Q: What surface does the binder cover on this target, a histidine kinase from Oscillospiraceae, possibly just one domain of it?

The target sequence: MDTAIKDGDFQTNGSGLPVRISGAQELLQRVMFRLTVKKGSFFYDQQLGSRLYTLKGSYGNREALSETAMQMVREALKPMAEVTPLGVRAGMTGPDQLSLTVSLLADRKQMELEVLI

The starting design, a 93-residue minibinder: MSEFEGPSAEDAEDLAELIEEALKNGSPELAERVVEKIREFAEKYGLPGAEQFIELFLELYKKLKDYSPEQRRYAGRVYAEDFEELFEKALAQ

A model of the two together, with the target as the first chain:
Amino acid sequence: MDTAIKDGDFQTNGSGLPVRISGAQELLQRVMFRLTVKKGSFFYDQQLGSRLYTLKGSYGNREALSETAMQMVREALKPMAEVTPLGVRAGMTGPDQLSLTVSLLADRKQMELEVLI
Amino acid sequence: MSEFEGPSAEDAEDLAELIEEALKNGSPELAERVVEKIREFAEKYGLPGAEQFIELFLELYKKLKDYSPEQRRYAGRVYAEDFEELFEKALAQ
């Protein structure tokens, strides 16, 4: 499973990189970490991670796929009280690569990230 | 919450700092040292599953290569903090 941060609010515009850490940006990185780890594969915390990797090869009904992915995202992010998953949209970015666009509320800001499977 | 101090806590913190440096610099040499240090850490404290830590680190290292140096510094610090927490969980087992 491969994950990527979308270019929406990940800024280097004009003013340079902020020295002070944005709460939303920090939470987004922590979300990426939890979505990257395969749930159950980490011996010391078997609840850490997501089941999103199990969706590889499931490219049929995008509405059902998005619903299933949303359940998996909620499961993975349940320990993060600071983050609220808002939705998941499923798409294809290549002939054999599933793209999941995860929308979430972090530090009162709506953010998006992309999970490639 | 009482702070655990001692050689294991110091080792976990030192390893997390090396992880941060490897991620923020995108350095293959530092990444190799992280892998070696994770194995040494696991052997020293009798921890199974060193390869799980290594796989996760290499995944994040590869992902961050597409970031700018400034973005790598930011993400690297956050991820290093996540690793330190995982090391502490492993030590508490």

A: The site is mainly a target helix, from about E26 to T36, and the loop that follows it, out to L48. It mixes aromatic, polar and charged side chains. Nothing here comes from an assay: the structures and all effects on binding are a model's predictions.

Q: The first design is P48Y/L56V, in a binder loop and helix 3. What do the old residues touch, and what happens?

A: The starting design has no reliable placement on the target, so their partners are unknown. Predicted binding is essentially unchanged. The variant cannot be placed reliably either, which says little about these positions. The start remains the working design, the one each new design is built on and compared with.

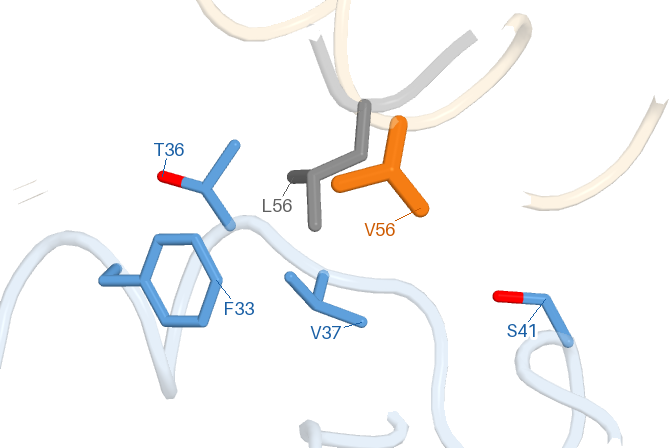
L56V near target F33, T36, V37 and S41, with the old side chain gray, the new one orange and target residues blue. Each close-up shows one of several predicted models, with close polar atoms joined by dashes; the text follows the consensus of the predictions, so the two can differ.

Q: What about E70V/R77M, replacing two charged residues of helix 4 whose partners are also unknown?

A: It scores below the working design and is dropped. There is still no dependable pose, so contacts cannot explain the decline.

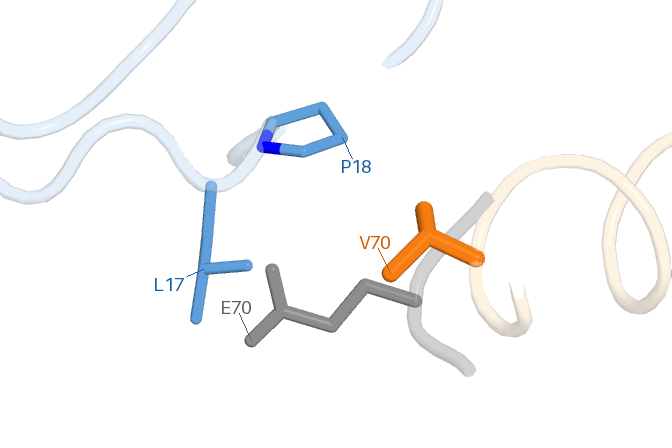
E70V with target L17 and P18.

Q: Q71E/L86A also alters helix 4, again with no known contacts to start from. How does it fare?

A: It is a poorer predicted binder, and is set aside. It adds a charge and removes hydrophobic bulk, but without a trustworthy pose neither can be blamed.

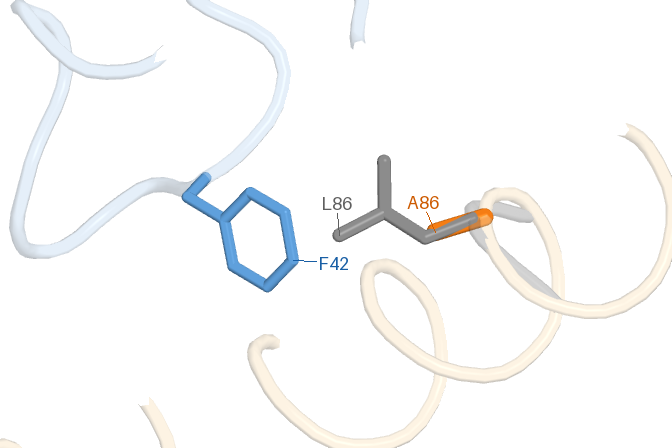
L86A near target F42, with the old binder laid onto the new pose.

Q: And Q52E/D82E, in helices 3 and 4, where the old residues likewise have no assigned partners?

A: Predicted binding is greatly improved, and this becomes the working design. A defined pose appears: E52 rests against target S41 and F42, while E82 forms salt bridges with R30 and R34 and lies against F33. Glutamate is one methylene longer than aspartate, which may let it reach the arginines, although the two substitutions cannot be credited separately.

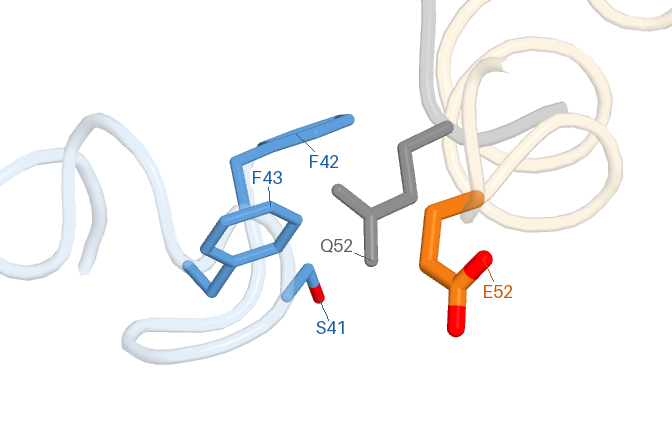
Q52E with target S41, F42 and F43.

Q: Next is D66R/Y79F. D66, in helix 3, has no persistent target contact. Y79, in helix 4, hydrogen-bonds to target Q29 and packs against Q29 and F33.

A: This is predicted to bind better, and both substitutions carry forward. R66 just grazes target L116. F79 gives up the hydrogen bond but touches M32 as well as Q29 and F33. A nonpolar ring plausibly suits that patch, and the charge reversal at 66 could also matter; the pair does not show which.

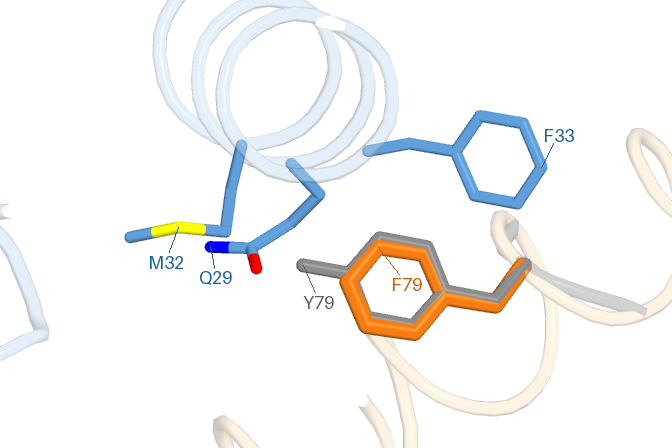
Y79F with target Q29, M32 and F33, the old binder laid onto the new pose.

Q: L56, in helix 3, sits against target F33, T36, V37 and F42. What does L56I do?

A: It scores far below the working design, so leucine stays. I56 keeps V37 and F42 but loses F33 and T36, the pose shifts, and binder K89 stops packing against D45. Isoleucine has the same volume but branches nearer the backbone, so this hollow between the target's helix and loop seems to select for shape.

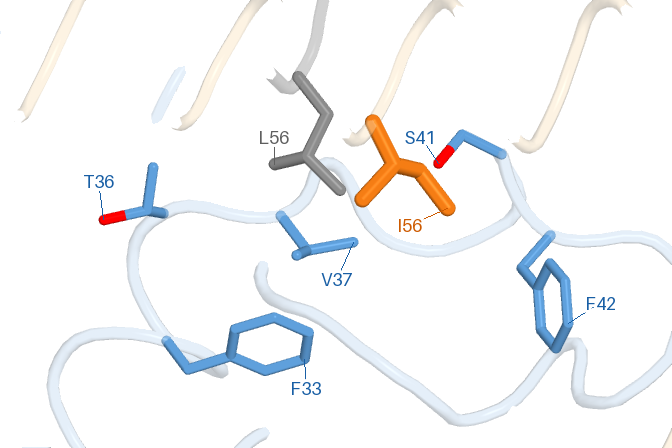
L56I among target F33, T36, V37, S41 and F42.

Q: K63, further along helix 3, lies against target M32 and T36. How about K63V?

A: Predicted binding is sharply reduced, and the substitution is discarded. In a shifted pose, V63 touches D2, T3 and M32 but not T36, while binder P48 picks up Y44. Lysine's long aliphatic stem probably spans a gap that valine cannot.

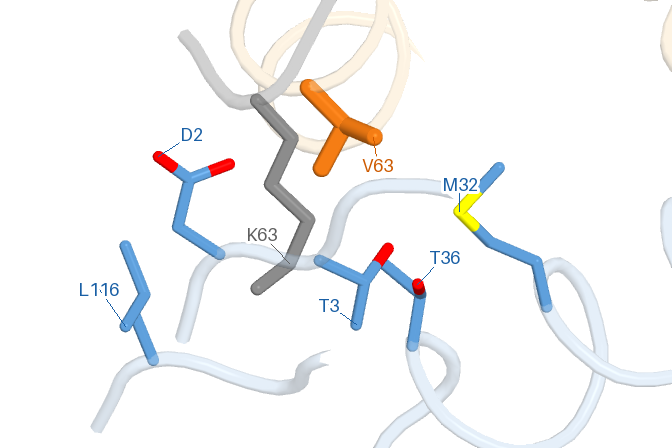
K63V with target D2, T3, M32, T36 and L116.

Q: What comes of E84L, at a helix 4 position with no lasting target contact?

A: Predicted binding is about the same, and the working design stands. L84 finds no partner either, so its hydrophobic surface apparently has nothing on the target to cover. Elsewhere, binder L56, F83 and K89 lose packing against T36, F33 and D45 respectively, a reminder that individual contacts can vanish without changing the outcome.

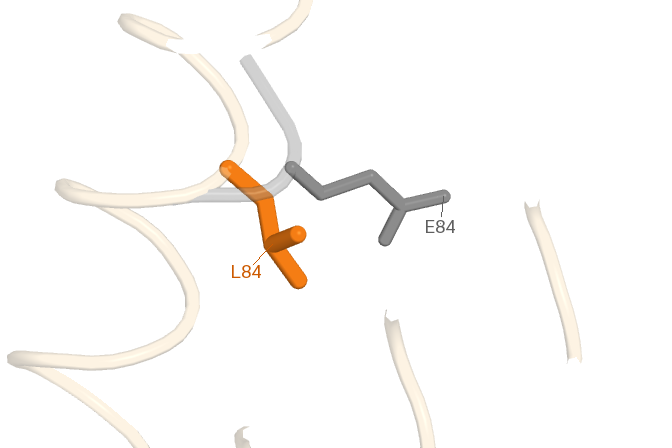
E84L with the old binder laid onto the new pose and no target residue close enough to draw.

Q: E55A/R66A trims two helix 3 residues. E55 makes a salt bridge with target K38, and R66 brushes L116. What is the effect?

A: It scores level with the working design and is not adopted. Neither alanine holds a target contact. Both original interactions therefore look dispensable, perhaps because exposed charges are nearly as well satisfied by water.

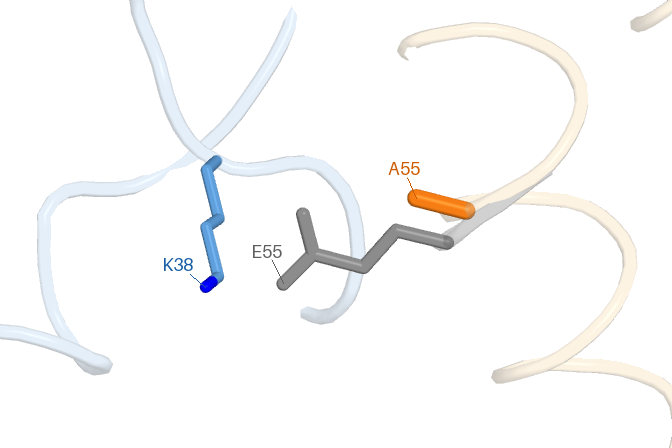
E55A beside target K38.

Q: And V35A/F79Y? Binder V35, in helix 2, has no regular target contact, while F79 lies on Q29, M32 and F33.

A: Predicted binding is effectively unchanged, so V35 and F79 remain. A35 stays off the target, and Y79 keeps the same packing while restoring the hydrogen bond to Q29. Either aromatic ring seems acceptable, which cautions against crediting the earlier gain to Y79F alone.

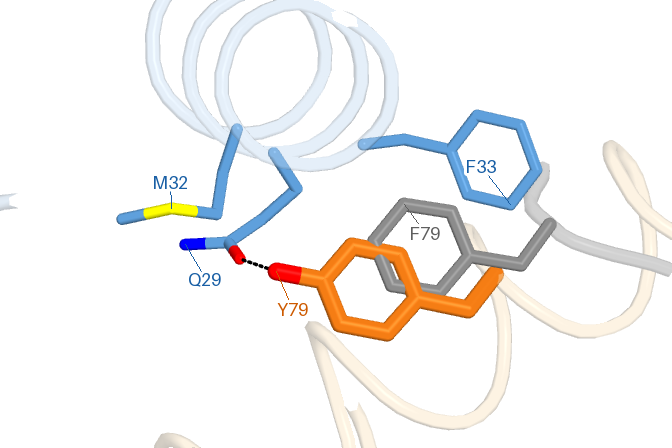
F79Y with target Q29, M32 and F33.

Q: E55D/K63V shortens both the partner of target K38 and the lysine that rests on M32 and T36. Where does it land?

A: It is a much poorer predicted binder and is rejected. Neither D55 nor V63 keeps a stable target contact, although binder P48 gains a backbone hydrogen bond to Y44 and binder F53 packs against that tyrosine. Since K63V alone is costly and losing the K38 bridge is tolerated in E55A/R66A, valine is the likelier cause.

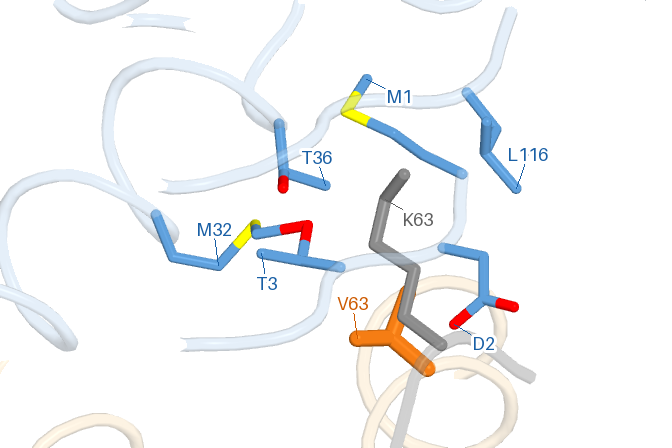
K63V near target M1, D2, T3, M32, T36 and L116.

Q: What about L56R/F79K? L56 contacts target F33, T36, V37 and F42, and F79 contacts Q29, M32 and F33.

A: It is predicted to bind far worse, and goes no further. The binder can no longer be placed with confidence. Burying positive charges against mostly nonpolar groups is probably expensive, especially with target R30, R34 and K38 in the neighbourhood, but the two effects are not separated.

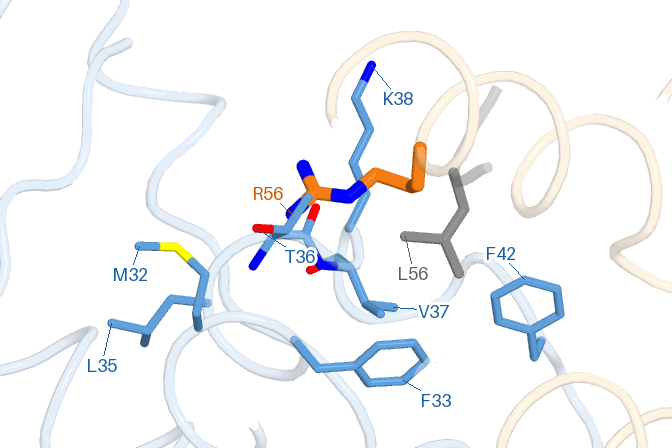
L56R among target F33, T36, V37, K38 and F42, with the variant laid onto the earlier design's pose.

Q: Then E52R/Y67L. E52 lies against target S41 and F42, and Y67, in the loop between helices 3 and 4, hydrogen-bonds to Q29.

A: Predicted binding is greatly reduced, and neither substitution is kept. Again no reliable pose emerges. Leucine cannot make tyrosine's hydrogen bond, and arginine brings more bulk and the opposite charge to the target's loop. Either might be responsible.

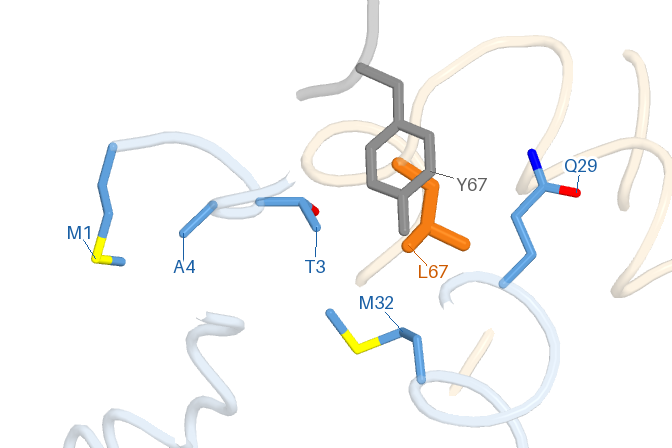
Y67L with target M1, T3, A4, Q29 and M32.

Q: E82Y/K89V changes helix 4. E82 bridges to target R30 and R34 and touches F33; K89 packs against Y44 and D45 and forms a salt bridge with D45. What follows?

A: The pair scores well below the working design, a large drop, and is abandoned. Y82 touches F33 and L48 but cannot pair charges with the arginines, and V89 has no settled contact. The pose moves, separating binder E52 from F42 and E59 from T36, and breaking binder E81's salt bridge with R30. These charge pairs may together hold the helix in register.

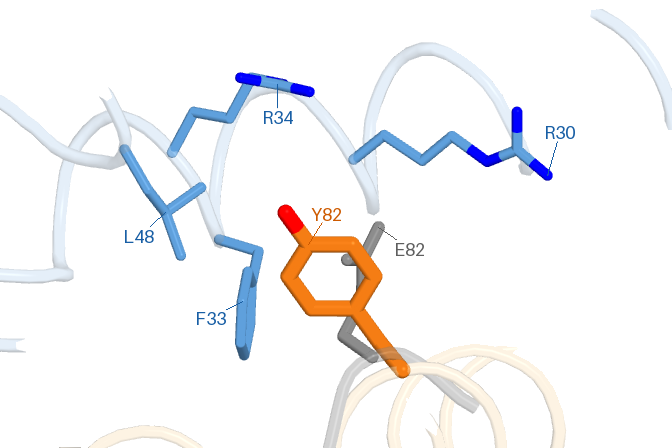
E82Y with target R30, F33, R34 and L48.

Q: How does Q71L/F83L do, also in helix 4? Q71 makes no consistent target contact, and F83 packs against F33.

A: It is predicted to bind much worse, so the working design holds. In a changed pose, L71 reaches Q29, M32 and F33, while L83 loses the target. Binder E52 and F53 leave F42, and L56 leaves F33. The new leucine at 71 may favor a poorer arrangement, or losing the ring at 83 may loosen the existing one.

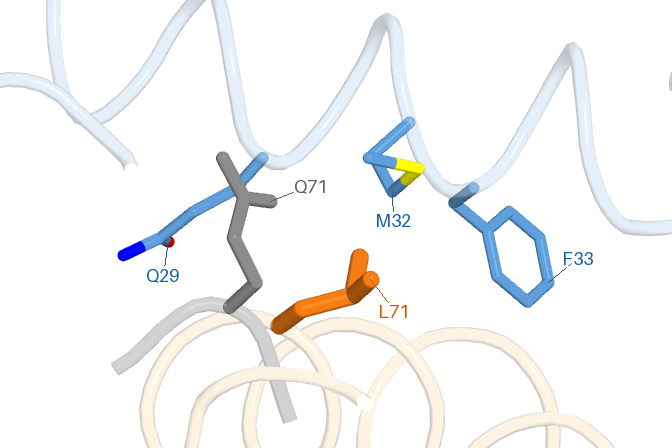
Q71L with target Q29, M32 and F33, the old binder laid onto the new pose.

Q: L60, in helix 3, contacts target F33 and T36. What does L60M bring?

A: Predicted binding is reduced, and leucine is retained. M60 has the same partners, but binder L56 loses F33 and T36, and E52 loses F42. Binder P48 and F53 gain contacts with Y44. The longer, more flexible methionine may disturb how its neighbours sit.

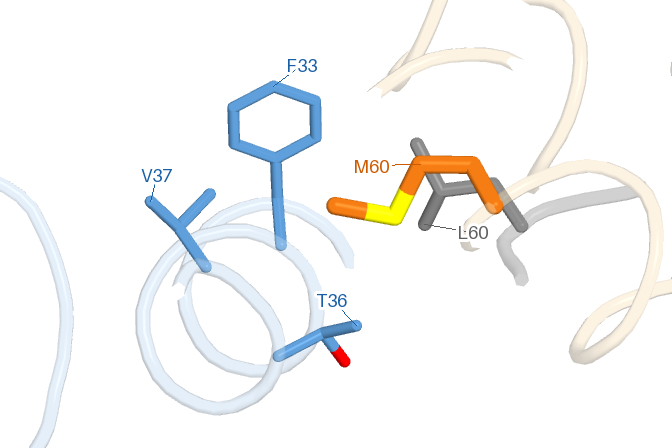
L60M with target F33, T36 and V37.

Q: And Y74V, in helix 4, where the tyrosine leans on target I21?

A: It is a better predicted binder and becomes the working design. V74 only skims Q29, but binder V78 now packs against E26. Removing the bulky ring may let this part of helix 4 settle against the target helix.

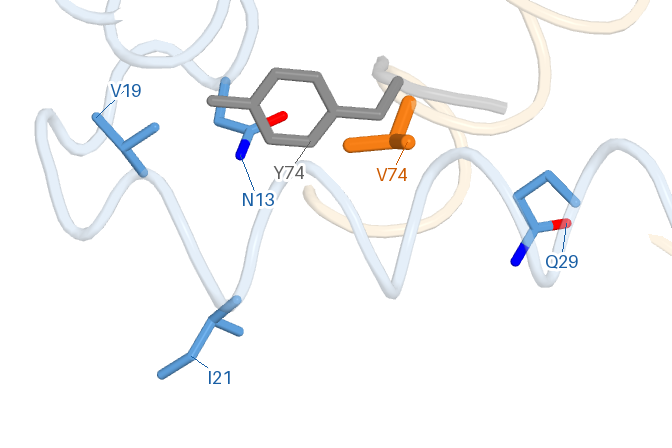
Y74V with target N13, V19, I21 and Q29.

Q: Which design comes out best overall?

A: This one, carrying Q52E/D66R/Y74V/Y79F/D82E. It is predicted to bind far better than the start, with a confidently modelled interface.

Its sequence: MSEFEGPSAEDAEDLAELIEEALKNGSPELAERVVEKIREFAEKYGLPGAEEFIELFLELYKKLKRYSPEQRRVAGRVFAEEFEELFEKALAQ

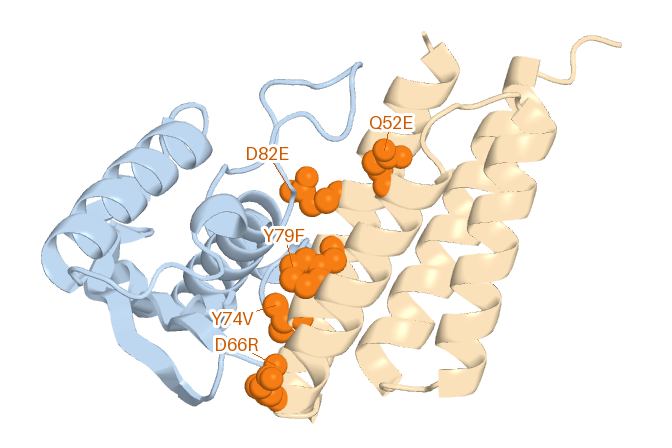
The whole final complex, with the target pale blue, the binder pale orange and side chains that differ from the start as orange spheres.

Q: So what does this target want from a binder?

A: The predictions favor a hydrophobic centre around target F33, formed by binder L56, L60, F79 and F83, with F53 and L86 covering target F42. Leucine is preferred to isoleucine at 56 and to methionine at 60, while 79 accepts phenylalanine or tyrosine. Position 63 favors long lysine over valine; in the best design it lies on target T36 and hydrogen-bonds to the backbone of L116. At 74, valine beats tyrosine.

Around that centre, they favor complementary polar groups: binder E81 facing target R30, E82 facing R30 and R34, K89 facing D45, Y67 bonding to Q29, and E52 against S41 and F42. The evidence for these comes from paired substitutions or the modelled contacts, so their individual worth is uncertain. Binder positions 35, 55, 66 and 84 look tolerant.

The predictions argue against putting positive charges in the hydrophobic centre, stripping out the helix 4 salt bridges, or assuming that one hydrophobic side chain can stand in for another.